Client: My target is a lysidine-tRNA(Ile) synthetase C-terminal domain-containing protein from Pedobacter sp.: MINRDYLVIVDKNNDGISNQFIHPSTKSVFFGKDEFALSFSTEIKFEANQNKAFVNADKLIFPLILRNWQNGDKFIPLGMRQPKKVSDFFIDEKVPLHLKASTAILINGNGDIIWIAGMRQDNRYKLTTATKKVAIFELKKK

The starting binder is a nanobody: QVQLVETGGGLVQPGGSLRLSCTASGFTGSILEMTWYRQAPGKQRELVAVIQTIYGGINYTDSVRGRFTISRDNTKNMVYLQMNSLKPEDTAVYYCNVEDLGSWGQGTQVTVSS

This is the structural model for those sequences.
């Protein structure tokens, strides 16, 4: 639908990094100097890699939004069942202050957080044996 | 078709230990997540511990962290909960589950009482 340069480069936020939109045909986008790649698989697969998210694509509502976190953002960390503020998650994980401001989050079309990039997936998008399609997001730090 | 059987409950004094076991049968393939929940009388069922194949993740509710340990035996589709330093507030029926299926076993009663 949209593959024009100005739609990839939206308004900059306060941190100088513009929000990015991800469509089903998107192969990769840049968020600041980092590259985020998207691929799919019909086979349930995963690997232990903090820079990759293996997400139930059956629950994705495109377009997705890639943006910096904001105060008040909440998600359900993978393996938990209750919402947690992203700010509290940073405290619990002892994330350095300078990394908090640059942390990207991946947002589903319905407003749910899917992934705190490079850190933790949201539990609502975990893979199960019932998953038909896997979306694989990769953070490639530059 | 998935059947969950919990065992290992019992009566124990405060400070004591118990080891719960759960067998999951009727699965065709690798189980990606196993959980323990508990339900005290008149209360809602609450999460206790999670062990996930994906991402190597183990998580606990705050009230049991450091006292309870979840583990699994993939060759037997079993999950365990080692409960140490038990407190009266741990009294509940304990249930296991697999990938948050909508069906439950009968559970196993844990009673911590002097």
């Amino acid at each position: 639908m949209i593959n024009r340069d100005y739609l990839v480069i939206v308004d900059k936020n306060n941190d100088g990094i513009s929000n990015q939109f991800i469509h089903p045909s998107t192969k990769s986008v840049f968020f600041g100097k980092d590259e985020f790649a998207l691929s799919f698989s019909t086979e349930i697969k995963f690997e232990a890699n903090q820079n990759k998210a293996f997400v139930n694509a059956d629950k994705l509502i495109f377009p997705l939004i890639l943006r910096n976190w904001q105060n008040g953002d909440k998600f359900i960390p993978l393996g938990m069942r209750q919402p947690k503020k992203v700010s509290d998650f940073f405290i619990d994980e002892k994330v350095p202050l300078h990394l908090k401001a640059s942390t990207a989050i991946l947002i589903n079309g319905n407003g749910d957080i899917i992934w705190i990039a490079g850190m933790r997936q949201d539990n609502r998008y975990k893979l199960t044996t019932a998953t038909k399609k896997v979306a694989i997001f990769e953070l490639k730090k530059k | 078709q998935v059947q969950l059987v919990e065992t290992g409950g019992g009566l124990v004094q405060p400070g004591g230990s118990l080891r719960l076991s759960c067998t999951a049968s009727g699965f065709t393939g690798s189980i990606l997540e196993m959980t323990w929940y508990r339900q005290a009388p008149g209360k809602q069922r609450e999460l206790v511990a999670v062990i996930q194949t994906i991402y190597g993740g183990i998580n606990y509710t705050d009230s049991v962290r450091g006292r309870f340990t979840i583990s699994r035996d993939n060759t037997k589709n079993m999950v365990y909960l080692q409960m140490n330093s038990l407190k009266p507030e741990d009294t509940a029926v304990y249930y296991c589950n697999v990938e948050d299926l909508g069906s439950w076993g009968q559970g196993t009663q844990v009673t911590v009482s002097s």

Where do they meet?

Consultant: Mostly on target loops. The structures and the effects on binding all come from computation, not measurement, and numbering is sequential along each chain, not by an antibody scheme.

The binder's CDR2 covers a hydrophobic patch made of target Phe46, Phe54, Leu78 and Leu127. Binder Glu33 and Asp100 pair with target Arg81 and Lys126, while binder Phe27, Leu32 and Glu99 gather around target Thr128 and Thr129.

Client: What does I54L in CDR2 do?

Consultant: It brings a large predicted gain and is carried forward. Both side chains rest against target Phe46 and Leu127, while binder Leu32 shifts from target Leu127 to Thr129. The contacts alone don't explain the gain, though leucine, branching farther from the backbone, may fit better.

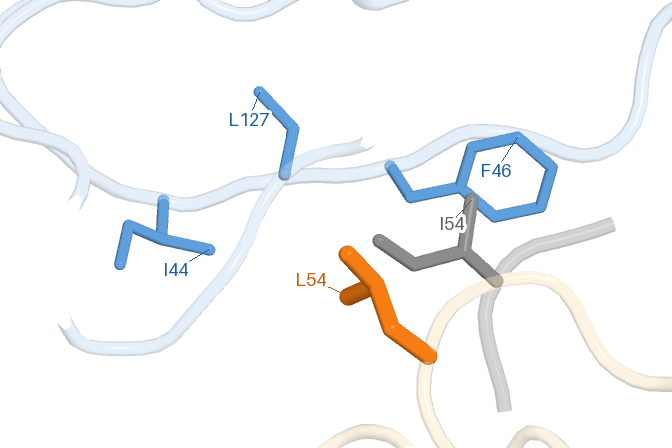
I54L, with the old side chain in gray, the new one in orange, and target Ile44, Phe46 and Leu127 in blue. Dashes in these pictures mark polar contacts in a single prediction; the description keeps to bonds found in a majority of the models.

Client: And Y55R, next door?

Consultant: That is expected to reduce affinity sharply. Binder Tyr55 lies against target Phe46, Leu78, Gln121, Lys126 and Leu127, and hydrogen-bonds to Gln121 and the backbones of Phe54 and Leu127. The mutant has no reliable placement, probably because arginine cannot replace a ring that both fills a greasy site and positions a hydroxyl.

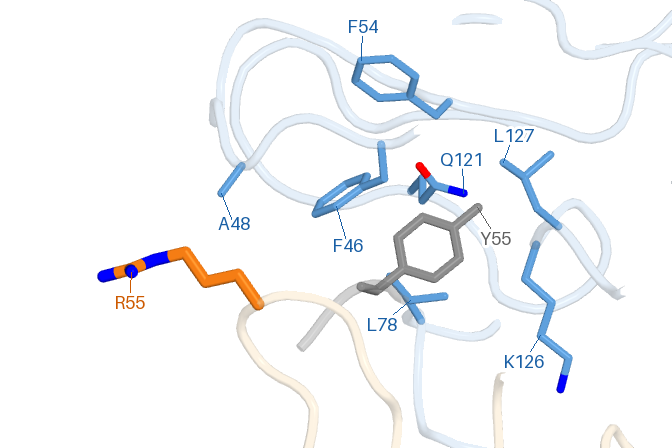
Y55R laid onto the earlier pose, among target residues including Phe46, Phe54, Leu78 and Gln121.

Client: How about L32R in CDR1?

Consultant: It is predicted to destabilize the complex severely. Binder Leu32 touches target Thr128 and Thr129, but with arginine no dependable binding arrangement emerges. A long, charged side chain may be hard to accommodate against that loop.

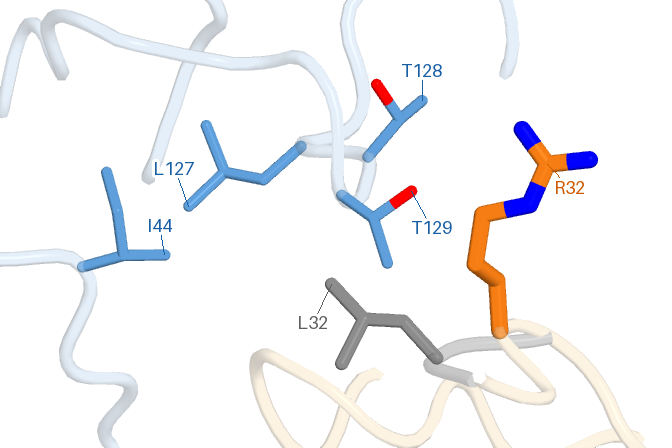
L32R beside target Ile44, Leu127, Thr128 and Thr129.

Client: What happens with L54M?

Consultant: A large predicted loss. Methionine keeps leucine's partners, target Phe46 and Leu127, and adds target Phe54. However, binder Phe27 and Leu32 leave target Thr129, and binder Tyr37 loses its hydrogen bond to target Arg81. The longer side chain may shift how the whole nanobody sits.

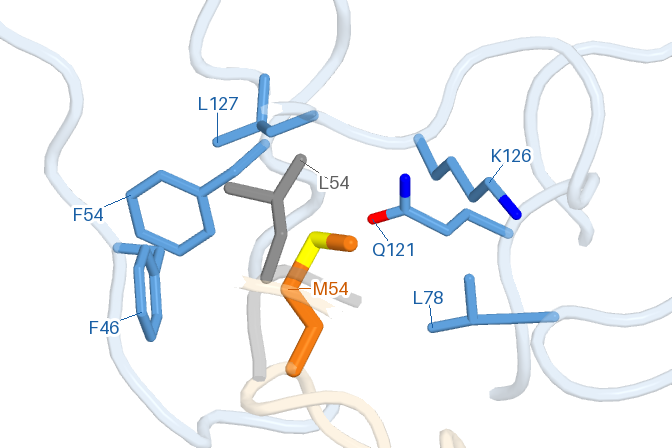
L54M, with the old binder laid onto the new pose, near target Phe46, Phe54 and Leu127.

Client: And E99T in CDR3?

Consultant: This swap is expected to reduce affinity greatly. Binder Glu99 contacts target Thr128 and hydrogen-bonds to both the backbone and side chain of Thr129. The mutant cannot be placed with confidence, and threonine is plausibly too short to make those bonds.

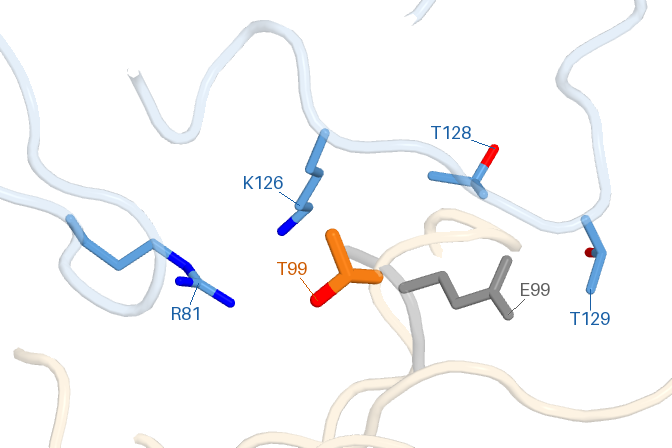
E99T laid onto the earlier pose, with target Arg81, Lys126, Thr128 and Thr129.

Client: What about G57I in CDR2?

Consultant: It is predicted to stabilize the complex, and joins I54L in the best design so far. Glycine has no steady partner, whereas isoleucine reaches target Leu78, probably extending the hydrophobic cover. Binder Gln52 gains a hydrogen bond to target Asn123, and binder Asn59 one to the target Gly79 backbone, although binder Tyr55 loses its bond to target Gln121.

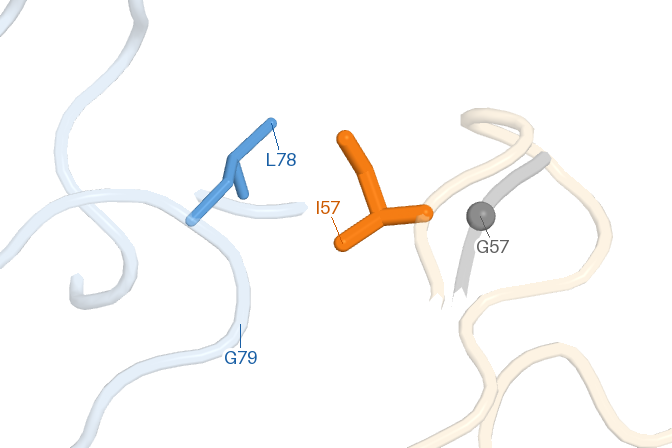
G57I next to target Leu78 and Gly79.

Client: How does L32Y compare?

Consultant: It gives a predicted loss. Tyrosine retains leucine's contacts with target Thr128 and Thr129 and adds Ile44. But hydrogen bonds disappear from binder Gln52 to target Asn123 and from binder Glu99 to the target Thr129 side chain, suggesting that the ring disturbs its surroundings.

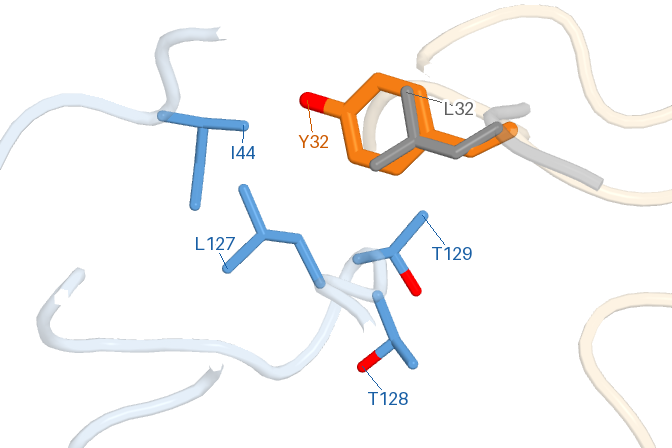
L32Y with target Ile44, Leu127, Thr128 and Thr129.

Client: And D100Y in CDR3?

Consultant: That is predicted to destabilize the complex strongly. Binder Asp100 forms a salt bridge with target Arg81. Tyrosine still touches and hydrogen-bonds to that arginine, but this apparently cannot replace the pairing of opposite charges.

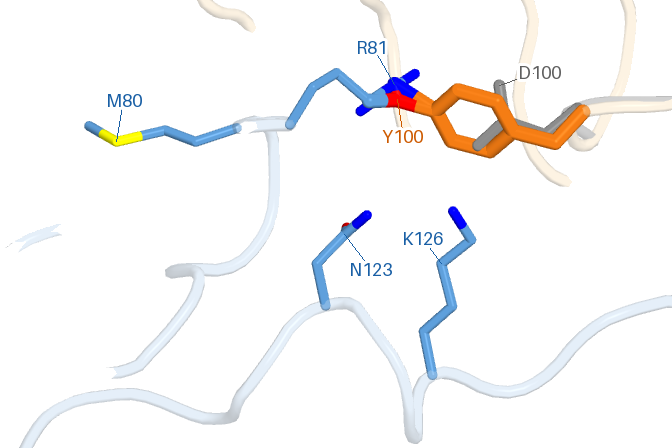
D100Y near target Met80, Arg81, Asn123 and Lys126.

Client: What does Q52N in CDR2 do?

Consultant: It is expected to enhance affinity and is kept, making Q52N/I54L/G57I the best design so far. Glutamine's hydrogen bond to target Asn123 goes, and the shorter asparagine only grazes target Lys126. The contacts don't account for this gain.

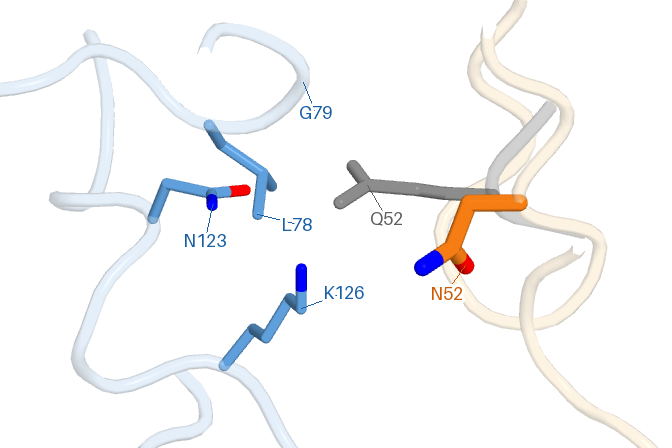
Q52N among target Leu78, Gly79, Asn123 and Lys126.

Client: How about F27L in CDR1?

Consultant: Predicted affinity is about the same, so binder Phe27 stays. Its ring leans on target Thr129, while leucine finds no lasting contact, which suggests that this interaction contributes little.

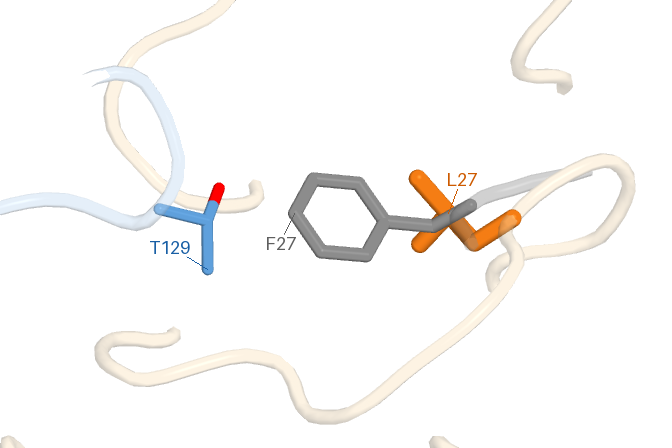
F27L beside target Thr129.

Client: And N59G in CDR2?

Consultant: The result is a predicted loss. Binder Asn59 hydrogen-bonds to the backbone of target Gly79. Glycine gives up that link and may also loosen the binder's own backbone.

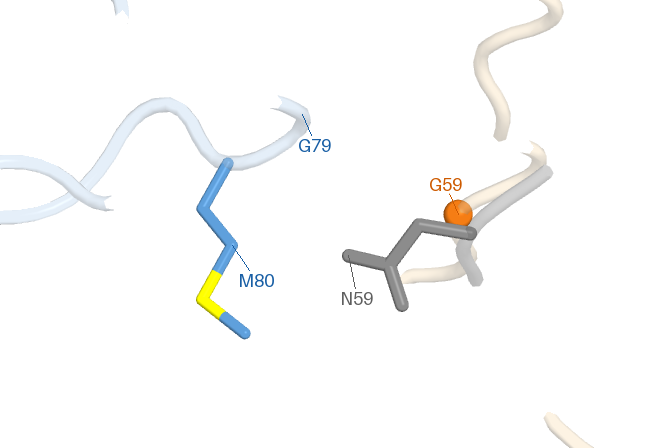
N59G with target Gly79 and Met80.

Client: What if L54I restores the original residue?

Consultant: That is expected to reduce affinity substantially. Leucine meets target Phe46 and Leu127, while isoleucine here meets only Phe46, and binder Leu32 picks up target Leu127. Isoleucine touches both in the starting design and still trails leucine, so shape seems a likelier cause than one missing contact.

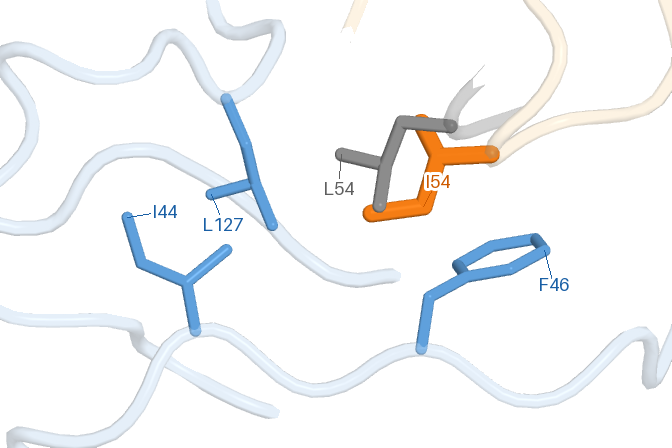
L54I near target Ile44, Phe46 and Leu127.

Client: What about T35Y in CDR1?

Consultant: It is predicted to destabilize the complex greatly. Binder Thr35 just brushes target Arg81, and the mutant has no trustworthy position on the target. There may be too little room for a rigid ring beside that arginine.

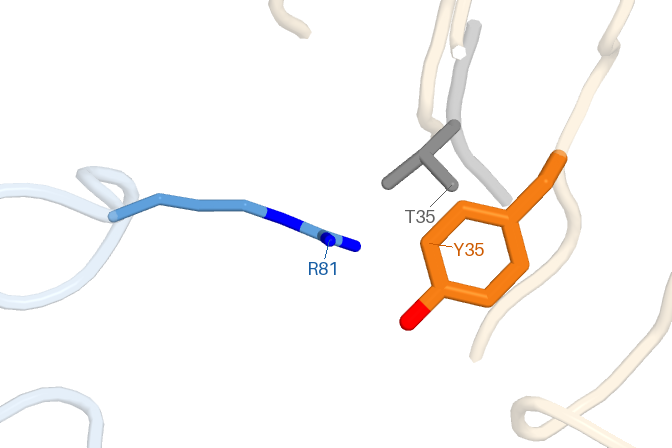
T35Y next to target Arg81.

Client: How does L54Y fare?

Consultant: It shows a large predicted loss. Tyrosine keeps target Phe46 and Leu127, adds Ile44 and Lys45, and hydrogen-bonds to the Lys45 backbone. Yet binder Tyr55 loses touch with target Phe46, so the new ring may gain its contacts at its neighbor's expense.

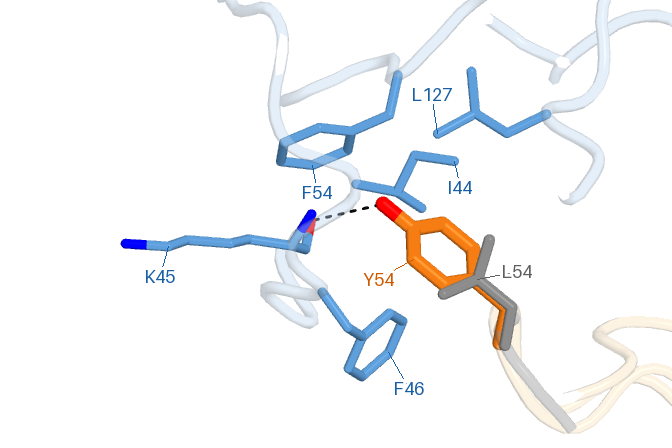
L54Y among target Ile44, Lys45, Phe46, Phe54 and Leu127.

Client: And I57V?

Consultant: Little change in affinity is predicted, and binder Ile57 remains. Both side chains sit against target Leu78, so the smaller hydrophobic group appears sufficient.

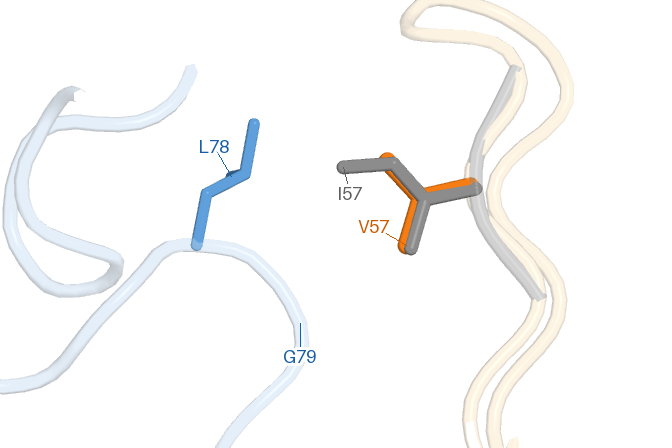
I57V beside target Leu78 and Gly79.

Client: What happens with D100E?

Consultant: It is expected to reduce affinity. The longer acid leaves target Arg81 for Thr128 and Thr129. Binder Glu99 in turn trades its hydrogen bonds to target Thr129 for salt bridges with Arg81 and Lys126. The two acids roughly exchange jobs, suggesting that reach matters as well as charge.

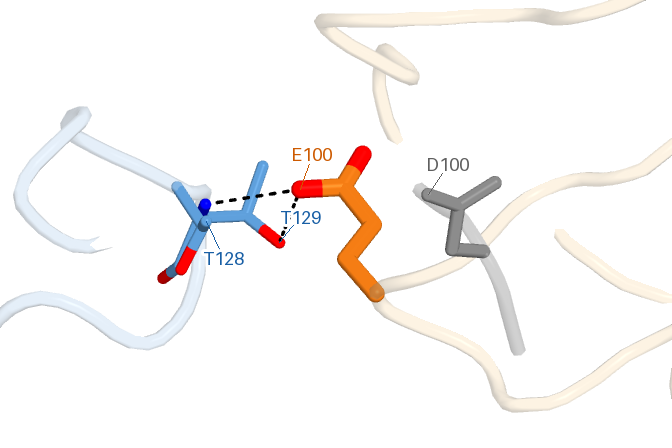
D100E, with the old binder laid onto the new pose, near target Thr128 and Thr129.

Client: How about T35L?

Consultant: The predicted stability of the complex is essentially unchanged, so binder Thr35 stays. Like threonine, leucine only skims target Arg81. The hydrogen bond from binder framework residue Tyr37 to that arginine disappears at no evident cost.

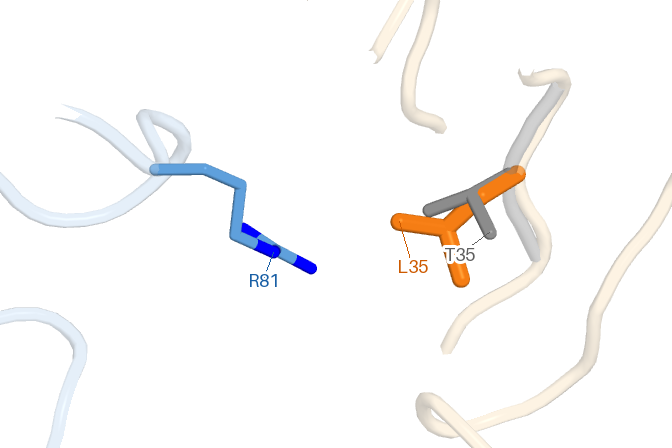
T35L with target Arg81.

Client: And E33D in CDR1?

Consultant: There is no clear predicted gain or loss, and binder Glu33 is retained. Glutamate forms salt bridges with target Arg81 and Lys126, while aspartate bridges only Arg81 and simply touches Lys126. Binder Tyr37 loses its bond to target Arg81, but binder Asp100 gains a bridge to target Lys126, which may compensate.

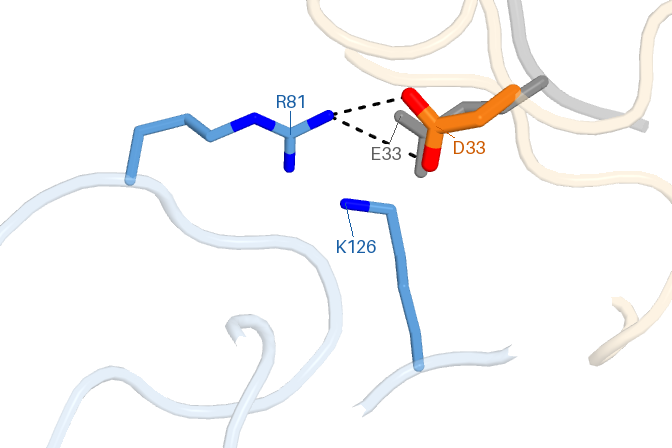
E33D beside target Arg81 and Lys126.

Client: Which design comes out best overall?

Consultant: Q52N/I54L/G57I, with a confidently modelled interface and a large predicted gain over the start. Its sequence is: QVQLVETGGGLVQPGGSLRLSCTASGFTGSILEMTWYRQAPGKQRELVAVINTLYGIINYTDSVRGRFTISRDNTKNMVYLQMNSLKPEDTAVYYCNVEDLGSWGQGTQVTVSS

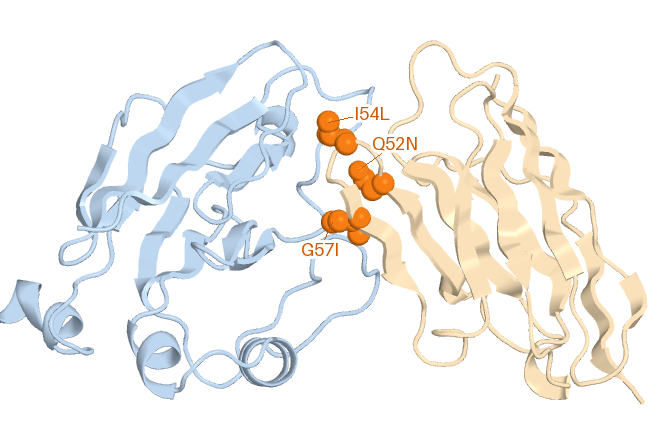
The whole final complex, with the target in pale blue, the binder in pale orange and the Q52N/I54L/G57I side chains as orange spheres.

Client: So what does this target want from a binder?

Consultant: The predictions favor a closely fitted CDR2 over the hydrophobic patch: leucine at binder position 54 against target Phe46 and Leu127, tyrosine at 55 for packing and backbone hydrogen bonds, and isoleucine or valine at 57 against target Leu78. They also favor asparagine at 59, bonded to target Gly79, and at 52, for unclear reasons.

Facing target Arg81 and Lys126, either acid serves at binder position 33, while aspartate is preferred at 100. The target's Thr128 and Thr129 are best matched by binder Leu32 and Glu99. Binder positions 27 and 35 tolerate leucine.

The predictions disfavor arginine at 32 or 55, tyrosine at 32, 35, 54 or 100, and shortening 59 to glycine or 99 to threonine. Even close relatives, such as isoleucine or methionine at 54 and glutamate at 100, carry a predicted cost. Shape and reach appear to matter more here than the number of target residues touched.